A protein surface rich in charged and polar side chains is already well served by water. To occupy it, a binder must replace the hydrogen bonds it displaces while finding enough nonpolar surface to bury. That was the problem posed by a patch of strands and loops on the protein with UniProt accession F1RD40, and the binder here was a nanobody. All structures and binding effects described below were computed rather than measured.

Target sequence, possibly one domain of the protein: FNISVQSGYEAISQELCVVTCLKDLTSVVDIKTSSRPAMIGSLTDGSTETFWESGDEDKNKTKSITISCVKGINASYVSVHVDNSRDIGNKVTSMIFLCGKAVEDLCRIKQIDLDSRHMGWVTSELPGGDHHVIKIELKGPENTLRVRQVKVLGWKEGESIKIAGQISASVAQQKNCEA

Starting nanobody: QVQLQESGGGLVQPGSSLRLSCAASGFTFDDYAMHWVRQAPGKGPEWVSSIASSGGTTNYATSVKGRFSISRDNPSKTLYLQMNSLRPEDSAVYYCAAERWWGDSLYPSEYDYRGQGTQVTVSS

Structure prediction before any mutation:
Amino acid sequence: FNISVQSGYEAISQELCVVTCLKDLTSVVDIKTSSRPAMIGSLTDGSTETFWESGDEDKNKTKSITISCVKGINASYVSVHVDNSRDIGNKVTSMIFLCGKAVEDLCRIKQIDLDSRHMGWVTSELPGGDHHVIKIELKGPENTLRVRQVKVLGWKEGESIKIAGQISASVAQQKNCEA
Amino acid sequence: QVQLQESGGGLVQPGSSLRLSCAASGFTFDDYAMHWVRQAPGKGPEWVSSIASSGGTTNYATSVKGRFSISRDNPSKTLYLQMNSLRPEDSAVYYCAAERWWGDSLYPSEYDYRGQGTQVTVSS
Repeated sequence: FNISVQSGYEAISQELCVVTCLKDLTSVVDIKTSSRPAMIGSLTDGSTETFWESGDEDKNKTKSITISCVKGINASYVSVHVDNSRDIGNKVTSMIFLCGKAVEDLCRIKQIDLDSRHMGWVTSELPGGDHHVIKIELKGPENTLRVRQVKVLGWKEGESIKIAGQISASVAQQKNCEA
Repeated sequence: QVQLQESGGGLVQPGSSLRLSCAASGFTFDDYAMHWVRQAPGKGPEWVSSIASSGGTTNYATSVKGRFSISRDNPSKTLYLQMNSLRPEDSAVYYCAAERWWGDSLYPSEYDYRGQGTQVTVSS
């Protein structure tokens, strides 16, 4: 029963797309990692058999995945897949989600702690608002860690405007990140 | 209730060896990185060595590298420090400490749990 967010991305995404016009935006956002940028393709290839593993560039530094959205791209959810049962020497046991207009002005929005045997998706809802940068800080009890997939769910202006306009301008109104 | 209990300290001559143990209870030992920290009289805490939760990675302060060896036995929930070629400047109270997230703490005072310590005295 401790898989409350495990099925969240795929099951939630279909229902949310009907109500809010949410789509998988992973291919249209820019994704960077704190180390081993050559492995970024493993995060977006649709496979949980491949992984990004942190490297020497962020030794003694915070490990992170940074997602940047161009104007008109509005991320509503971000999901991260980890497999601590396979990745025993590279466990991720905490994720801190931040967002803001730029990397230098990020606010923490959520921290999710995982047990050491967690396998599956971890999903954070993002606050409404004009944020262009999402950062996921990754922590664990090992000096390196692995992430197996990242997905971004949201909407593009022009593709979702009639449903958002029918719901309400105040509902679609942006919120500032709060601590 | 979380407990970390160190043992194996004592009074020894320079060049001797000692093996410290730290018995852990009250938390999931396998989920924590572990550290040894020492504190000499009149000084602040000094980080000595660290080991990842799986035991796969170890780190040492330059002052002890090549002489000390950290290890852990996760089934028995025990952390060890093998100290060889002891010097008078190694004299200190030695503490074990646990950290849930490797590298999150900048200072030894920030670790999640710390034991009471065991005295090591190296003198002729």

Residues are numbered sequentially along each chain, with no antibody numbering scheme.

In the starting model, all three of the binder's recognition loops, or CDRs, met the target. In CDR1, D31 hydrogen-bonded to target S116. In CDR2, A52, S53, S54 and T57 lined the target loop running from P141 to N143. In CDR3, W101 and W102 lay against that loop and the nearby strands, while R100 and D104 formed salt bridges with target D113 and K139, respectively. Each trial was compared with the best design so far, called the parent sequence, and every change was made in the binder.

Trial 1 made the change W101Y in CDR3, and the calculation favored it. The tryptophan had hydrogen-bonded to target T93 and rested against S94, K139 and G140. Tyrosine kept that packing but gave up the hydrogen bond, which was evidently dispensable. The smaller ring may have fitted more comfortably, though the contacts alone did not explain the gain. W101Y was carried forward.

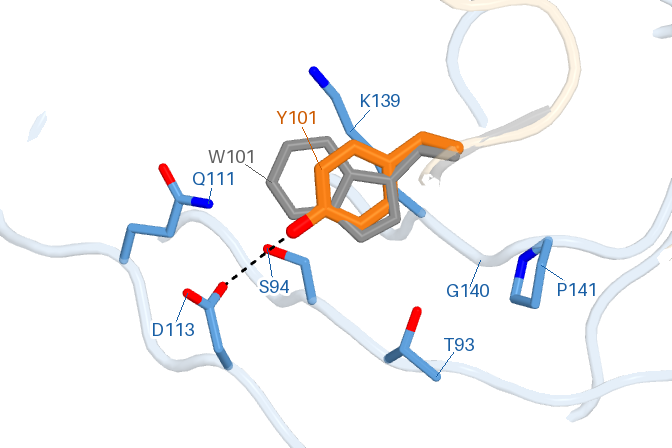
W101Y is shown with the old side chain in gray, the new one in orange, and target residues including T93, S94, K139 and G140 in blue. Each close-up shows one of several predicted models, with close polar atoms joined by dashes; only those that persist from model to model count as bonds in the text.

Trial 2, D31T/Y32L in CDR1, came out far behind in the prediction. Binder D31 had hydrogen-bonded to target S116, while binder Y32 only grazed target P141. The variant could not be placed reliably on the target, so it offered no trustworthy new contacts. Losing the carboxylate, the aromatic ring or both could have been responsible. The parent sequence was kept.

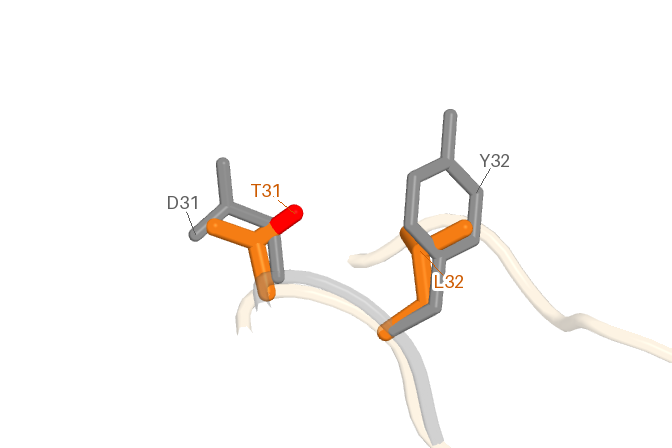
D31T/Y32L is shown with the old binder laid onto the new pose and no target residue near enough to draw.

Trial 3 combined Y32Q/S53F and was predicted to diminish binding greatly. Binder S53 had sat against target P141, bonding to its backbone and also to E142. No dependable binding geometry emerged afterward. A phenyl ring has no hydroxyl to offer and plausibly crowded this close approach, although the glutamine at binder position 32 may have contributed. Neither change was retained.

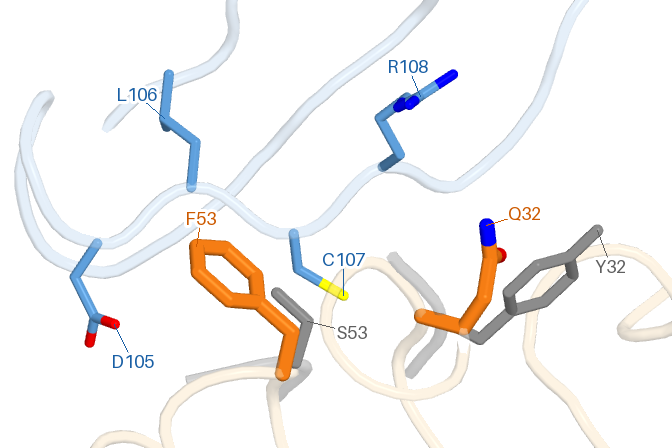
Y32Q/S53F appears with target D105, L106, C107 and R108, the old binder superimposed on the new pose.

In trial 4, Y32F/T57Y came out ahead in the prediction. Binder T57 had leaned on target N143, and the longer tyrosine kept that contact while also reaching K59. An aromatic ring suits a lysine neighbor because it can lie along the hydrocarbon part of the side chain. At binder position 32, phenylalanine brushed target P141 as lightly as tyrosine had. The added packing at position 57 was the more visible explanation, but neither change was tested alone. Both entered the parent sequence.

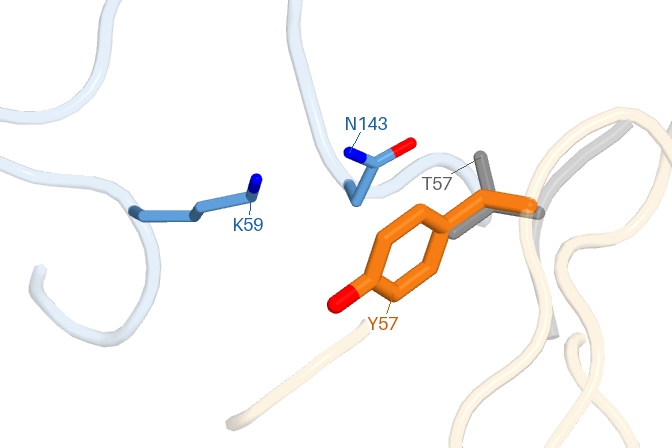
The T57Y change is shown with target K59 and N143.

Trial 5 introduced D31N/F32Y, which the calculation strongly disfavored. Binder D31 had been bonded to target S116, and binder F32 had been at the fringe of target P141; the variant's placement was uncertain. Asparagine resembles aspartate in shape but lacks its charge, so the charge may have mattered. Tyrosine at position 32 had been compatible with the earlier modelled complexes, which cast suspicion on D31N without isolating it. The parent sequence stood.

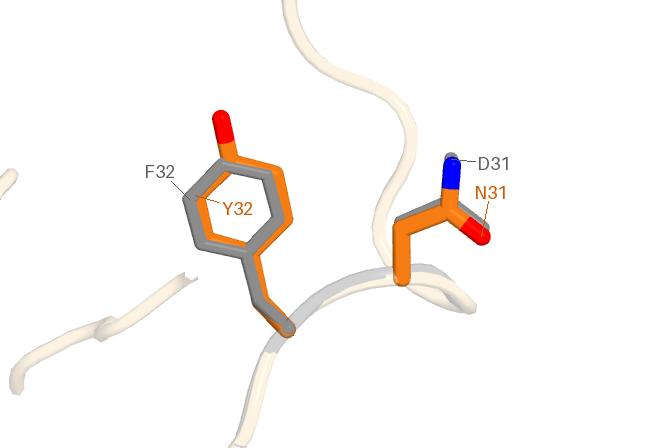
D31N/F32Y is shown with the old binder overlaid on the new pose and no target residue within drawing range.

Trial 6, A52W/S54F in CDR2, was predicted to diminish binding sharply. Binder A52 had nestled against target E142, and binder S54 had hydrogen-bonded to the same glutamate. With aromatic groups at both positions, the model found no convincing complex. A reasonable inference was that the rings took up too much room while depriving the carboxylate of a polar partner. Both changes were dropped.

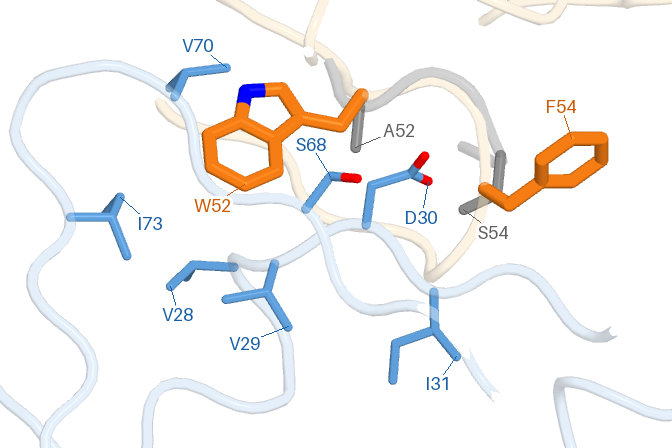
A52W/S54F appears with target residues including V28, V29, D30 and I31, the old binder laid onto the new pose.

The calculation heavily disfavored trial 7, F32Y/R100N. Although binder R100 had paired with target D113 at the start, in the current parent sequence it only skimmed G140 and P141. Binder F32 was similarly peripheral, and the variant had no reliable pose, so direct contacts did not explain the size of the loss. Arginine might have supported the shape of CDR3 or contributed through longer-range electrostatics. The parent sequence was unchanged.

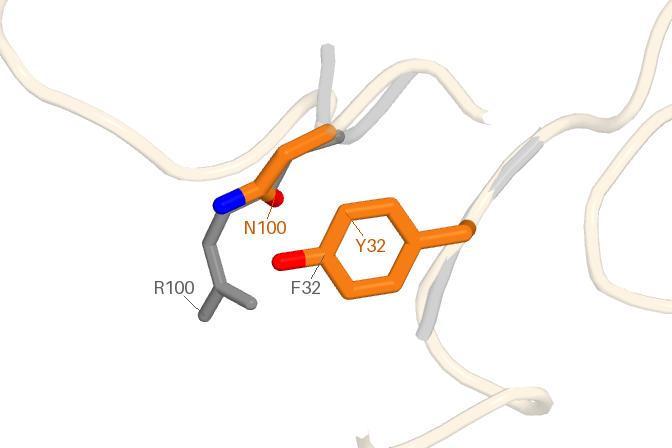
F32Y/R100N is shown with the old binder superimposed on the new pose and no target residue close enough to include.

With F32Y/W102Y, trial 8 fell far behind in the prediction. Binder W102 had spread across target P141, E142 and N143 while its backbone bonded to that of G140. The variant could not be positioned with confidence. Tyrosine can make the same backbone bond in principle, but its smaller ring may have covered too little of the loop to hold it there. The accompanying F32Y prevented a clean assignment, and neither change was kept.

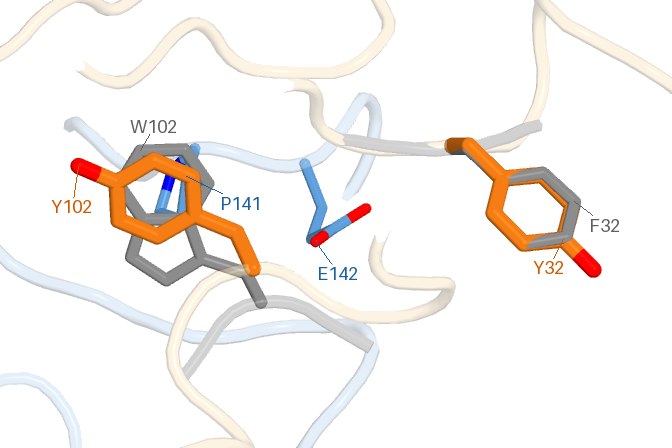
F32Y/W102Y appears with target P141 and E142, the old binder overlaid on the new pose.

Trial 9 made the changes A52S/S53G and was predicted to boost binding. Serine at binder position 52 preserved alanine's packing against target E142 and added a hydrogen bond to it. Glycine at binder position 53 lost the old serine's bonds to E142 and its packing against target P141, yet retained the backbone bond to that proline. In effect, a hydroxyl serving the glutamate moved along by one residue. It may have been better placed there, or glycine may have eased the turn of the loop. The pair was carried forward together.

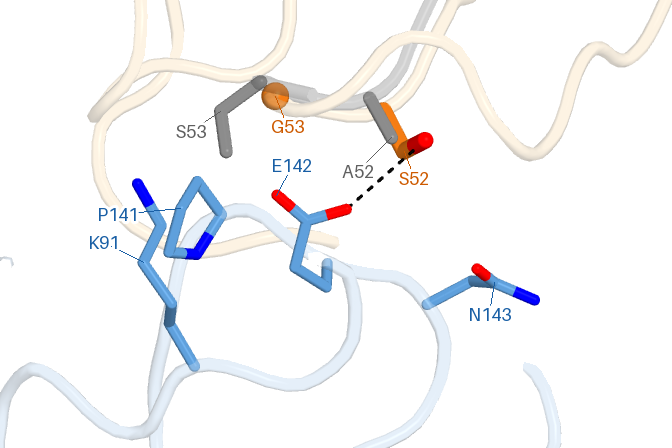
A52S/S53G is shown with target K91, P141, E142 and N143.

Trial 10, F32L/G53S, was strongly disfavored by the calculation. In the parent sequence, binder F32 made only glancing contact with target P141, and binder G53 bonded to its backbone. No credible arrangement was found for the variant. As in trial 2, leucine replaced a ring that might have braced CDR1. Serine at position 53 had been accommodated beside A52, but might have behaved differently beside S52. The changes were set aside.

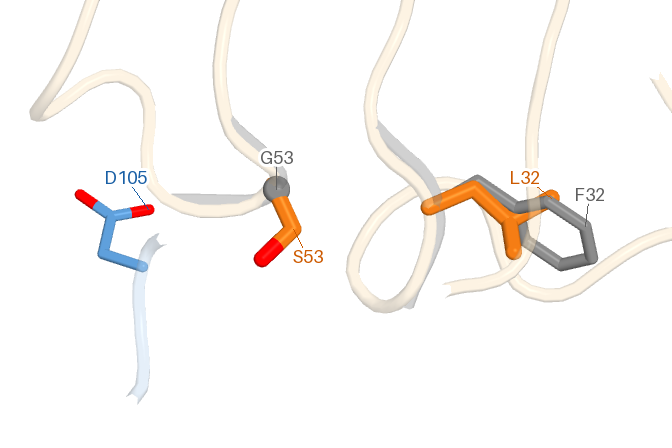
F32L/G53S appears with target D105, the old binder laid onto the new pose.

Trial 11 tested Y57D alone and came out about level in the prediction. By this stage binder Y57 hydrogen-bonded to target K59 and rested against N143. Aspartate kept the N143 contact and formed a salt bridge with K59. Hydrogen bonds also appeared between binder N59 and target N60, and between binder W102 and target N143. These additions brought no clear advantage, perhaps because exposed polar groups gain little by trading water for one another. Y57 stayed in the parent sequence.

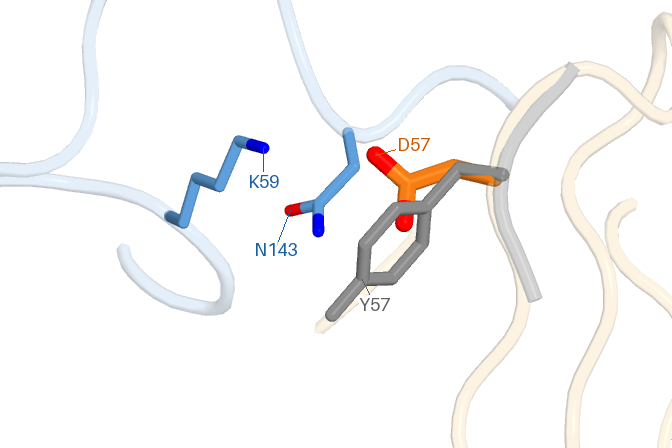
Y57D is shown with target K59 and N143.

In trial 12, A33T/G53S was predicted to diminish binding by a wide margin. Binder A33 had scarcely reached target P141, the residue whose backbone bonded to binder G53. The variant's pose was too uncertain to interpret. Threonine branches close to the main chain and may have crowded its neighbors, but the serine was an equally possible cause. Neither change went forward.

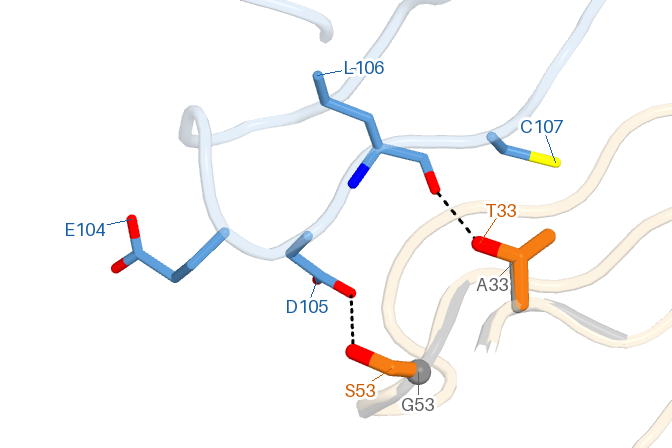
A33T/G53S appears with target E104, D105, L106 and C107, the old binder superimposed on the new pose.

Trial 13 paired D31E/G53S and came out far behind in the prediction. Binder D31 now formed a salt bridge with target K91 as well as its bond to S116, and binder G53 held the backbone of target P141. No well-defined complex was predicted for the variant. Glutamate preserves the charge but carries it farther out, which may have spoiled the geometry, though G53S again clouded the reading. The parent sequence was retained.

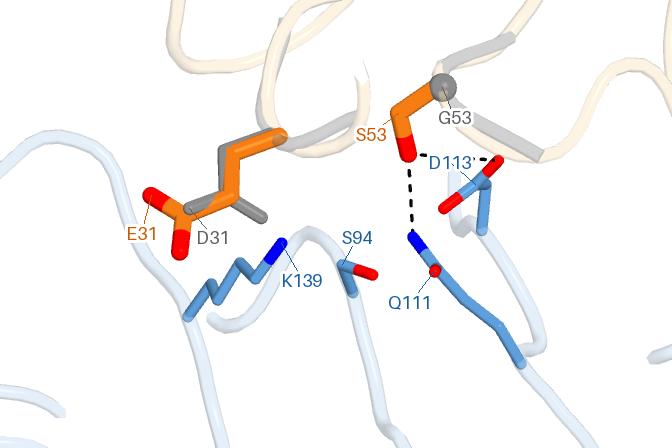
D31E/G53S appears with target S94, Q111, D113 and K139, the old binder overlaid on the new pose.

Trial 14, G53S/S54N, was heavily disfavored by the calculation. These binder positions had hydrogen-bonded to target P141 and E142, respectively, and their replacements could not be reliably located on the target. Both changes added bulk where the loops came close. Every variant that restored S53 beside S52 fared poorly, suggesting a preference for glycine in that setting, but each also carried a second change. This pair was discarded.

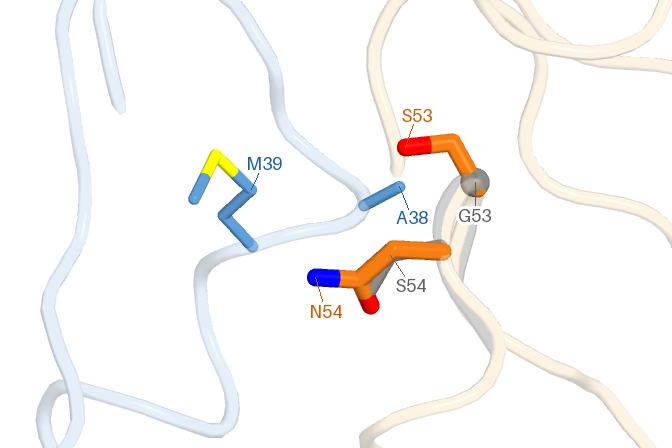
G53S/S54N appears with target A38 and M39, the old binder laid onto the new pose.

The best design overall was the one from trial 9, carrying Y32F/A52S/S53G/T57Y/W101Y. It came out far ahead of the starting nanobody in the prediction, and its interface was modelled with moderate confidence.

Final nanobody: QVQLQESGGGLVQPGSSLRLSCAASGFTFDDFAMHWVRQAPGKGPEWVSSISGSGGYTNYATSVKGRFSISRDNPSKTLYLQMNSLRPEDSAVYYCAAERYWGDSLYPSEYDYRGQGTQVTVSS

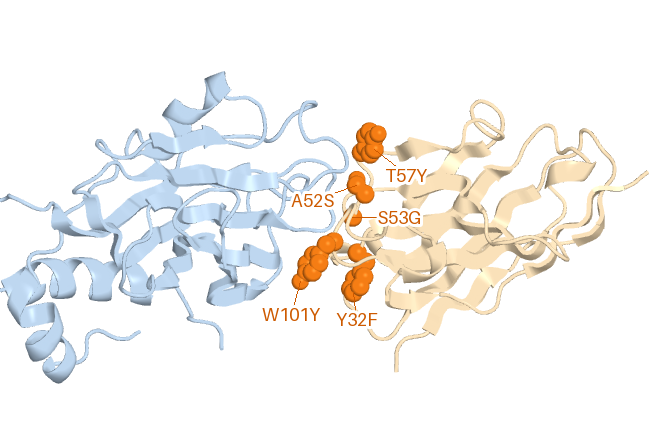
The whole final complex is shown with the target in pale blue, the binder in pale orange, and side chains that differ from the start as orange spheres.

The predictions favored a binder that gripped the target loop from G140 to N143 through backbone hydrogen bonds at binder positions 53 and 102. CDR2 did best with small residues, S52 and S54 offering hydroxyls to target E142 and G53 lying between them. CDR3 did best with aromatic ones, Y101 against target S94, K139 and G140, and W102 across the loop itself. Around this center, binder aspartates met target lysines: D31 paired with K91, and D104, which was never varied, paired with K139. Binder position 57 could engage target K59 about equally well with tyrosine or aspartate.

The warnings were less certain, since all came from paired changes. The calculations argued against adding bulk at binder positions 33 and 52 to 54, altering the charge or length of D31, or shrinking W102. They also favored keeping F32 and R100, even though those residues made little direct contact with the target.